The target is the DUF1830 domain-containing protein from Synechococcaceae, and the binder is a minibinder.

Target sequence: MTTGTCLYRNTSNQIVILRCIGPETFFQEKVVFPFEDWLFRCPPRSRVDIWTHGLTGAEQLDSINAEDLLLPAEVVPPGGG

Starting binder sequence: QPSEFALKAYDAVSYMFEQIRKGKPVTFESVAREVKGITREDLRRIAKEILERLERNGLYSRPYRELARLARRLLKEVQ

Folding the sequences together gives this model.
Amino acid sequence: MTTGTCLYRNTSNQIVILRCIGPETFFQEKVVFPFEDWLFRCPPRSRVDIWTHGLTGAEQLDSINAEDLLLPAEVVPPGGG
Amino acid sequence: QPSEFALKAYDAVSYMFEQIRKGKPVTFESVAREVKGITREDLRRIAKEILERLERNGLYSRPYRELARLARRLLKEVQ
């Protein structure tokens, strides 16, 4: 399975939950704080769904193709994490 | 649908930010009243993640400095 390094930047004052869903049952989930950058690896054909948890329950705000979040190899920090 | 842990973490961190803004204390008991079903182990895991991410991502603004201080105190409480 081919993977790439993605960067999600939460540019808002709102906490969000990211769900990365990819081929071959690839799955990751992370709570992302306001103004936090989250660096992660996933298959480029993955979808990243953005959720919040409000008074009426969990709500999906957006859905992003992981390919749109990919970093070029030359900008990927060594030792990632 | 986000996992139960992700929803609890969302709610716990949201509550922590709110209490910091208001200048009010946070304890495991107060989090447990606000976040249904949260356990001491859940909160321990959340607090560890807070400290790791704030340090790694360089989030040093006042709300984040206060959040880190709170996370350290909660870790001592729930160990």

What each edit did was inferred from a computational model's assessment of the predicted interface; structures and outcomes alike were computed, and nothing was measured.

The first mutant, made from the starting design as incumbent, carried Y10H and L54I, and was predicted to be tolerated, neither better nor worse. In the incumbent, Y10 on helix 1 of the binder lay against target residues I15, V16, I17, T52 and H53, and its side chain hydrogen-bonded to the backbone of I15. H10 kept that bond and added polar contacts with T52 and H53, but touched less of the strand. On helix 3, L54 rested on the target's F33, whereas I54 had no lasting contact. The new polar contacts may have offset the lost packing. Neither edit was kept.

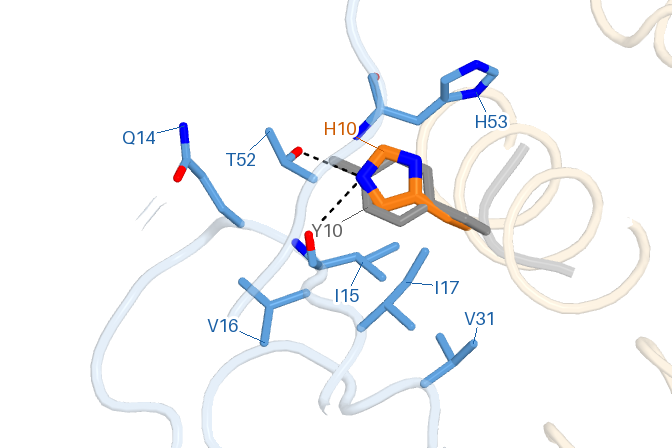
Close-up of Y10H, with the old side chain in gray, the new one in orange and target residues Q14, I15, V16, I17, V31, T52 and H53 in blue. These views use one predicted model apiece and draw its polar contacts as dashes; some don't hold up in repeat predictions, and the text doesn't count them.

The next mutant combined D11K on helix 1 with R56K on helix 3, and it underperformed the incumbent by a wide margin in silico. D11 had hydrogen-bonded to the target's H53 and lain against it, and K11 was modelled doing the same. R56 had touched G81 in the target's tail and bonded to its backbone, contacts that K56 lost. The reversal of charge at position 11 may have hurt, but the contacts alone do not explain so large a drop. The incumbent stood.

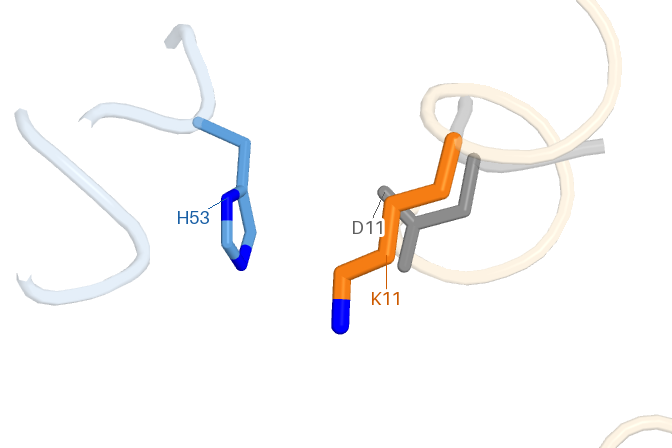
Close-up of D11K, with target residue H53 drawn.

A6I and S14P, both on helix 1, came next, and the pair was predicted to be severely damaging. A6 had sat against I17 and E29 of the target, while S14 only grazed I15. With both edits in place the model no longer placed the binder reliably, so no new contacts can be described. Proline is poorly suited to the middle of a helix, which may be why the pose was lost, though the larger I6 was not tested separately here. Both edits were dropped.

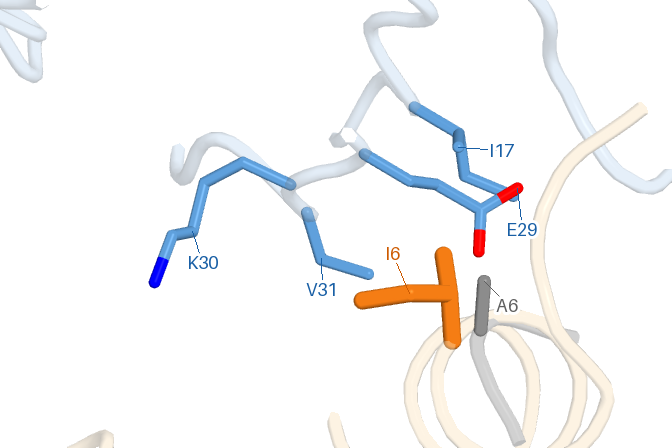
Close-up of A6I, laid onto the earlier design's pose, with target residues I17, E29, K30 and V31 drawn.

In the mutant with Q1S and S14A, predicted affinity increased, and both edits were carried forward. Residue 1, in the loop before helix 1, held R19 of the target through its own backbone, so the bond survived the change of side chain. A14 made the same marginal contact with I15 as S14 had. Elsewhere, the binder's R53 gained packing against the target's W38. Alanine favors helix, which may have helped at position 14, but the two edits were not separated.

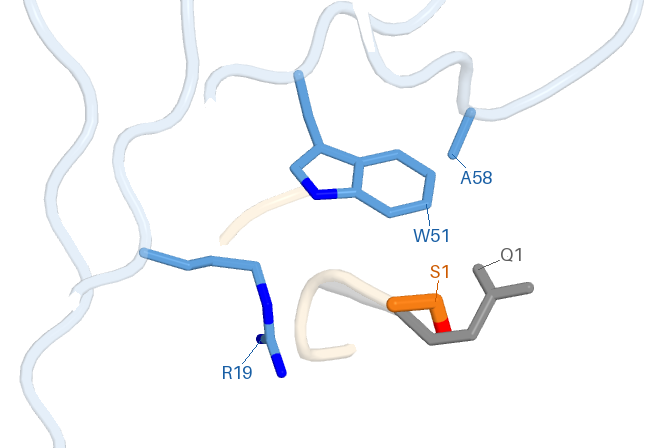
Close-up of Q1S, with target residues R19, W51 and A58 drawn.

F17Y and E49Y were then introduced together, and this mutant underperformed the new incumbent in silico. F17, on helix 1, had rested on the target's I15; Y17 shifted to P34. On helix 3, E49 had formed a salt bridge with K30, which Y49 replaced with packing on V31 and a hydrogen bond to its backbone. Losing a favorable charge pair with K30 is a plausible cause, although the change at F17 may have contributed. Neither edit was retained.

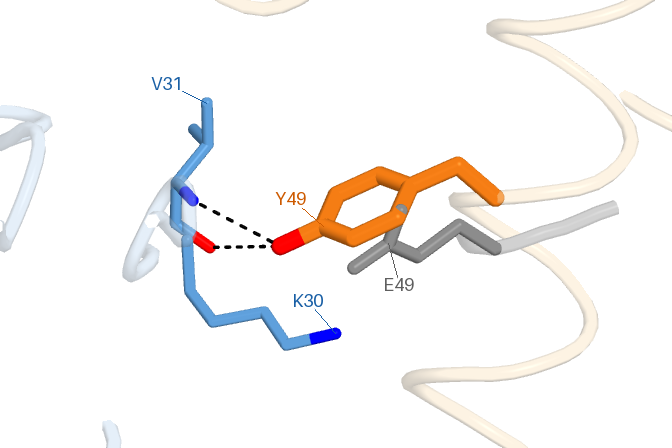
Close-up of E49Y, with target residues K30 and V31 drawn.

The mutant bearing A9M and R53Q outperformed the incumbent in silico, and both edits were adopted. A9, on helix 1, had scarcely reached the target's V31; the longer M9 covered V31 and F33. On helix 3, R53 had paired with E36 through a salt bridge. Q53 exchanged this for an uncharged hydrogen bond, while still bonding to the backbone of V31 and lying against F33 and E36. Y10 lost its contact with V16, but L67 on helix 4 gained one with F33. The added nonpolar surface of M9 probably helped, though R53Q may share the credit.

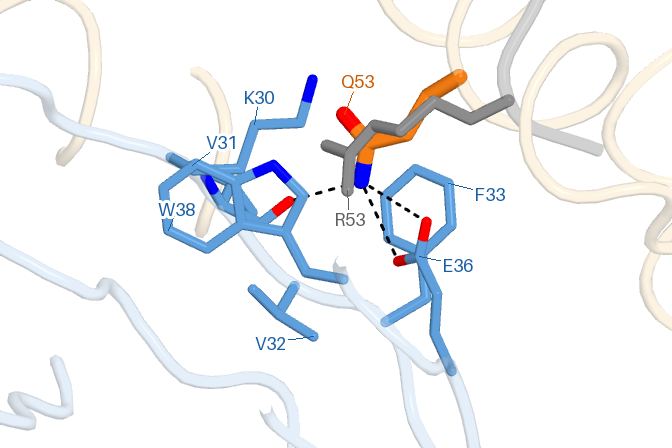
Close-up of R53Q, with target residues K30, V31, V32, F33, E36 and W38 drawn.

R56E on helix 3 and P63S on helix 4 made up the next mutant, for which predicted affinity increased again. Neither position had a lasting contact with the target before or after the edits. Around them, Q53 picked up a hydrogen bond to the backbone of F33 and Y64 came to rest on E36, while E49 lost its salt bridge with K30, and Q53 and N57 lost their hydrogen bonds to E36. This mixed exchange does not account for the gain, which may have come from within the binder itself. Both edits joined the incumbent.

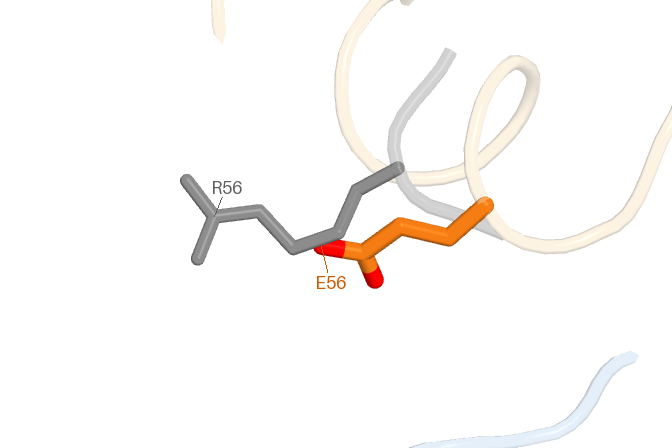
Close-up of R56E, with no target residue close enough to be drawn.

A6I was tried again, this time with I50L on helix 3, and the mutant underperformed the incumbent. I6 reached further than A6 had, touching K30 and V31 as well as I17 and E29, and L50 stayed on F33 just as I50 had. Yet P2 lost its contact with I17, M9 its contact with F33, and Q53 its hydrogen bond to the F33 backbone. The bulkier I6 may have displaced its neighbors, though I50L cannot be excluded. The incumbent was unchanged.

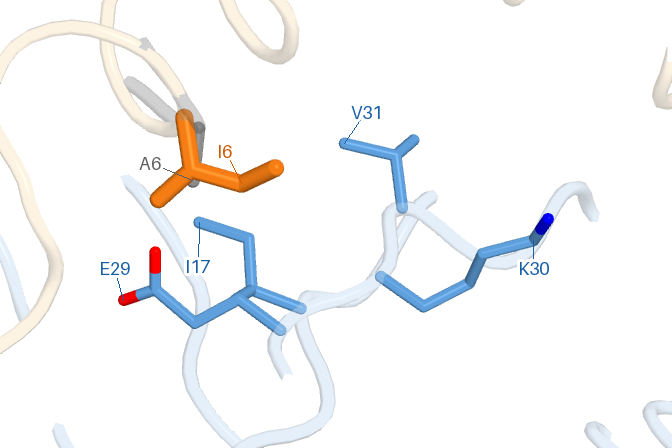
Close-up of A6I, with target residues I17, E29, K30 and V31 drawn.

With V13A on helix 1 and Q53Y on helix 3, predicted affinity decreased. V13 had covered I15 and F33 of the target; the smaller A13 reached only F33. Q53 had bonded to the backbones of V31 and F33, and Y53 instead bonded to the backbone of D37 while spreading over K30, F33 and E36. L54 came away from F33, and N57 lost its own bond to the D37 backbone. Reduced nonpolar cover at position 13 is one likely cause, but the edits were not tested apart. Both were rejected.

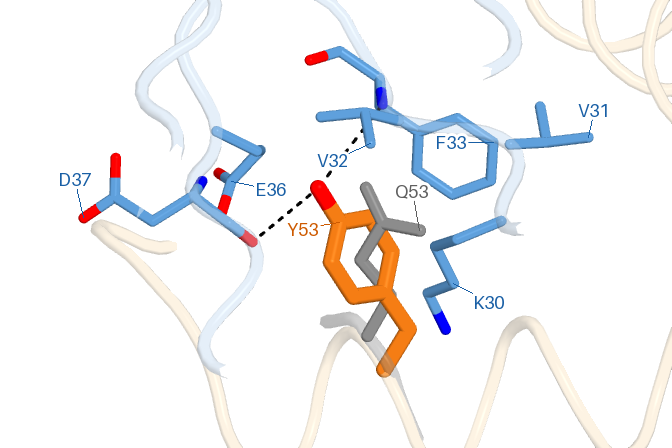
Close-up of Q53Y, with target residues K30, V31, V32, F33, E36 and D37 drawn.

Y10F and L54I followed, a combination predicted to be damaging. F10 kept the tyrosine's packing on I15, I17, T52 and H53, but without a hydroxyl it could not bond to the backbone of I15. I54 only grazed F33, where L54 had rested firmly, and E49 regained its salt bridge with K30. The lost hydrogen bond is the likeliest reason: L54I had been tolerated beside H10, which kept that bond, albeit in an earlier incumbent. Neither edit was carried forward.

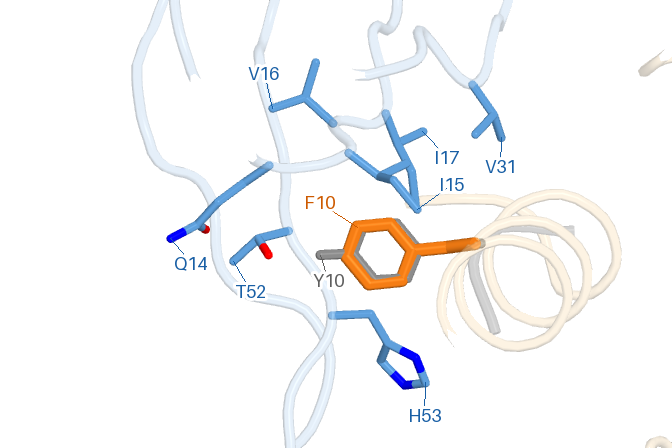
Close-up of Y10F, with target residues Q14, I15, V16, I17, V31, T52 and H53 drawn.

The mutant pairing V13L with Q53V was predicted to be tolerated, with no real change from the incumbent. L13 touched I15 and F33 exactly as V13 had. V53 gave up the hydrogen bonds of Q53 to the backbones of V31 and F33, but lay against both F33 and E36. E49 again reached K30, while L54 lost F33 and Y64 lost E36. Nonpolar contact may have made up for the missing polar ones. With no gain, the incumbent remained.

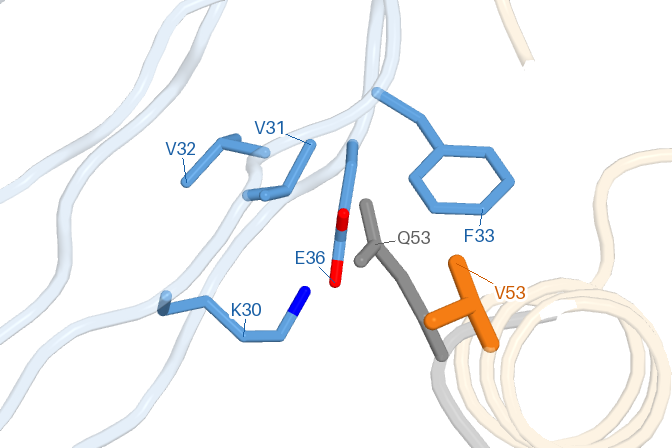
Close-up of Q53V, with target residues K30, V31, V32, F33 and E36 drawn.

A14S, which restored the original residue on helix 1, was combined with S63E on helix 4, and the mutant matched the incumbent. S14 brushed I15 as lightly as A14 had, and position 63 stayed clear of the target with either side chain. Such small involvement in the interface fits the neutral result. A14 and S63 were kept.

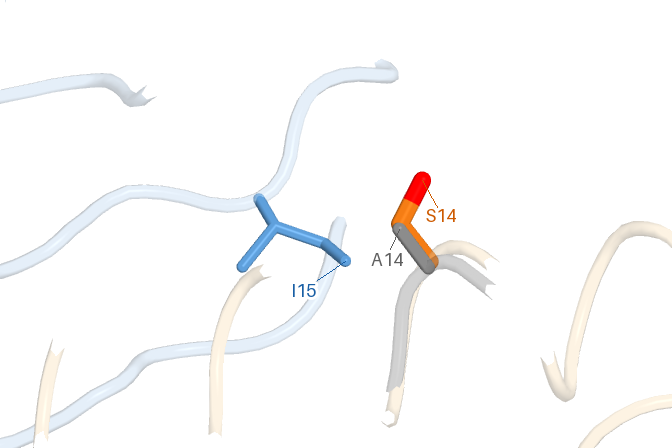
Close-up of A14S, with target residue I15 drawn.

S3K, in the loop before helix 1, and A14D, on that helix, were made together, and the mutant fell far below the incumbent in silico. S3 had hydrogen-bonded to the target's E29 through both its backbone and its side chain, and A14 had lightly touched I15. The model gave no dependable placement for this mutant. Lysine might have been expected to attract E29, so its much greater size may have been the problem, but a charged D14 beside nonpolar I15 could equally be to blame. Both edits were discarded.

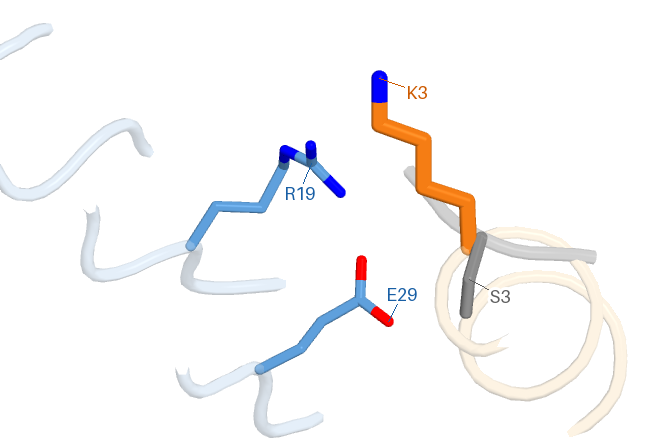
Close-up of S3K, laid onto the earlier design's pose, with target residues R19 and E29 drawn.

The mutant with S3E and Q53E was also predicted to be strongly damaging. S3 had bonded to E29, and Q53 had bonded to the backbones of V31 and F33 while resting on F33. Again the predicted pose could not be trusted. Both edits placed negative charge near acidic target residues, E29 and E36, but lysine at position 3 had fared no better, so charge alone is an incomplete explanation there; the loss of a small side chain fits both cases. The incumbent stood.

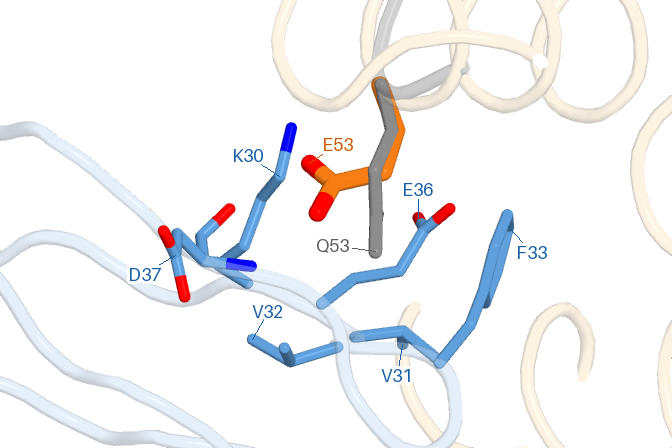
Close-up of Q53E, laid onto the earlier design's pose, with target residues K30, V31, V32, F33, E36 and D37 drawn.

A6W and D11S, both on helix 1, gave a mutant that underperformed the incumbent. W6 lay over E29, K30 and V31 but lost the contact A6 had made with I17. S11 merely skimmed H53, where D11 had formed a hydrogen bond. P2 also lost A58, although E49 recovered its salt bridge with K30. The bulk of tryptophan and the shorter reach of serine are both plausible causes. Neither edit was retained.

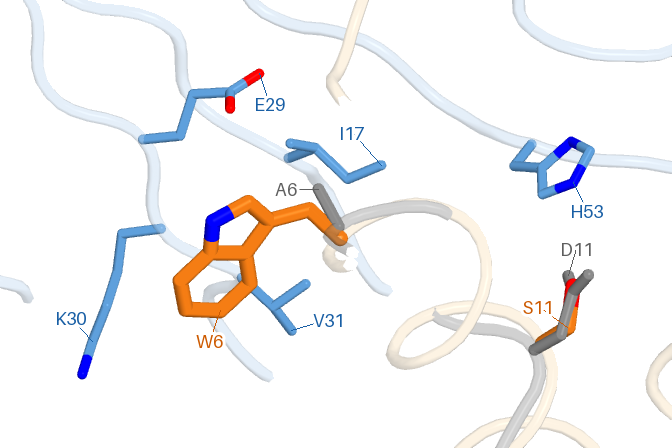
Close-up of A6W and D11S, with target residues I17, E29, K30, V31 and H53 drawn.

A6R on helix 1 was combined with Q53L on helix 3, and predicted affinity decreased sharply. R6 kept the contacts with I17 and E29 and even added a hydrogen bond to the backbone of E29. L53 still rested on F33 but lost the bonds Q53 had made to the backbones of V31 and F33. Since V53 had been tolerated without those bonds, the large, charged R6 is the stronger suspect, though this was not isolated. Both edits were rejected.

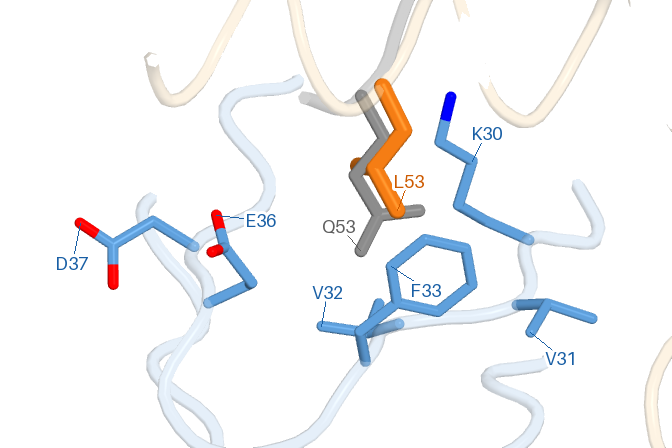
Close-up of Q53L, with target residues K30, V31, V32, F33, E36 and D37 drawn.

The best design overall was therefore the one carrying Q1S, A9M, R53Q, S14A, R56E and P63S, predicted to be far better than the starting design.

Final binder sequence: SPSEFALKMYDAVAYMFEQIRKGKPVTFESVAREVKGITREDLRRIAKEILEQLEENGLYSRSYRELARLARRLLKEVQ

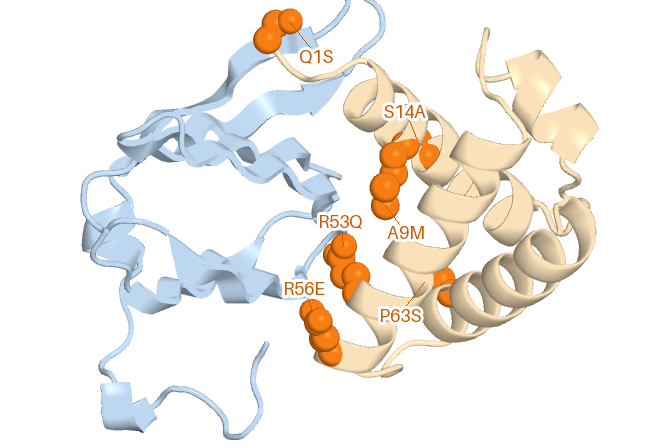
The whole final complex, with the target in pale blue, the binder in pale orange and the side chains that differ from the start shown as orange spheres.

For this target, the predictions favor a binder that covers the nonpolar patch formed by I15, I17, V31 and F33 while meeting the polar groups around it. Helix 1 carries much of that work. Position 10 favors an aromatic side chain that can also hydrogen-bond to the backbone of I15: tyrosine served best, histidine was tolerated and phenylalanine fared worse, each replacement alongside L54I. Position 13 favors a branched nonpolar residue, valine or leucine, over alanine, and position 9 appears to benefit from methionine's reach. Position 6 is best left as alanine, since isoleucine, tryptophan and arginine all came with losses, although always beside a second edit.

In the loop before helix 1, the small, polar S3 suits E29, and both lysine and glutamate there accompanied a severe loss. D11 is best kept for its contact with H53. On helix 3, position 53 favors an uncharged side chain able to lie on F33: glutamine was best, valine was tolerated, and tyrosine, leucine and glutamate each appeared in weaker mutants. At position 14, alanine or serine is acceptable, while proline and aspartate are best avoided. Positions 56 and 63 lie away from the target, so their predicted benefit should not be read as a direct contact. Because the edits were made in pairs, these preferences remain inferences about single positions.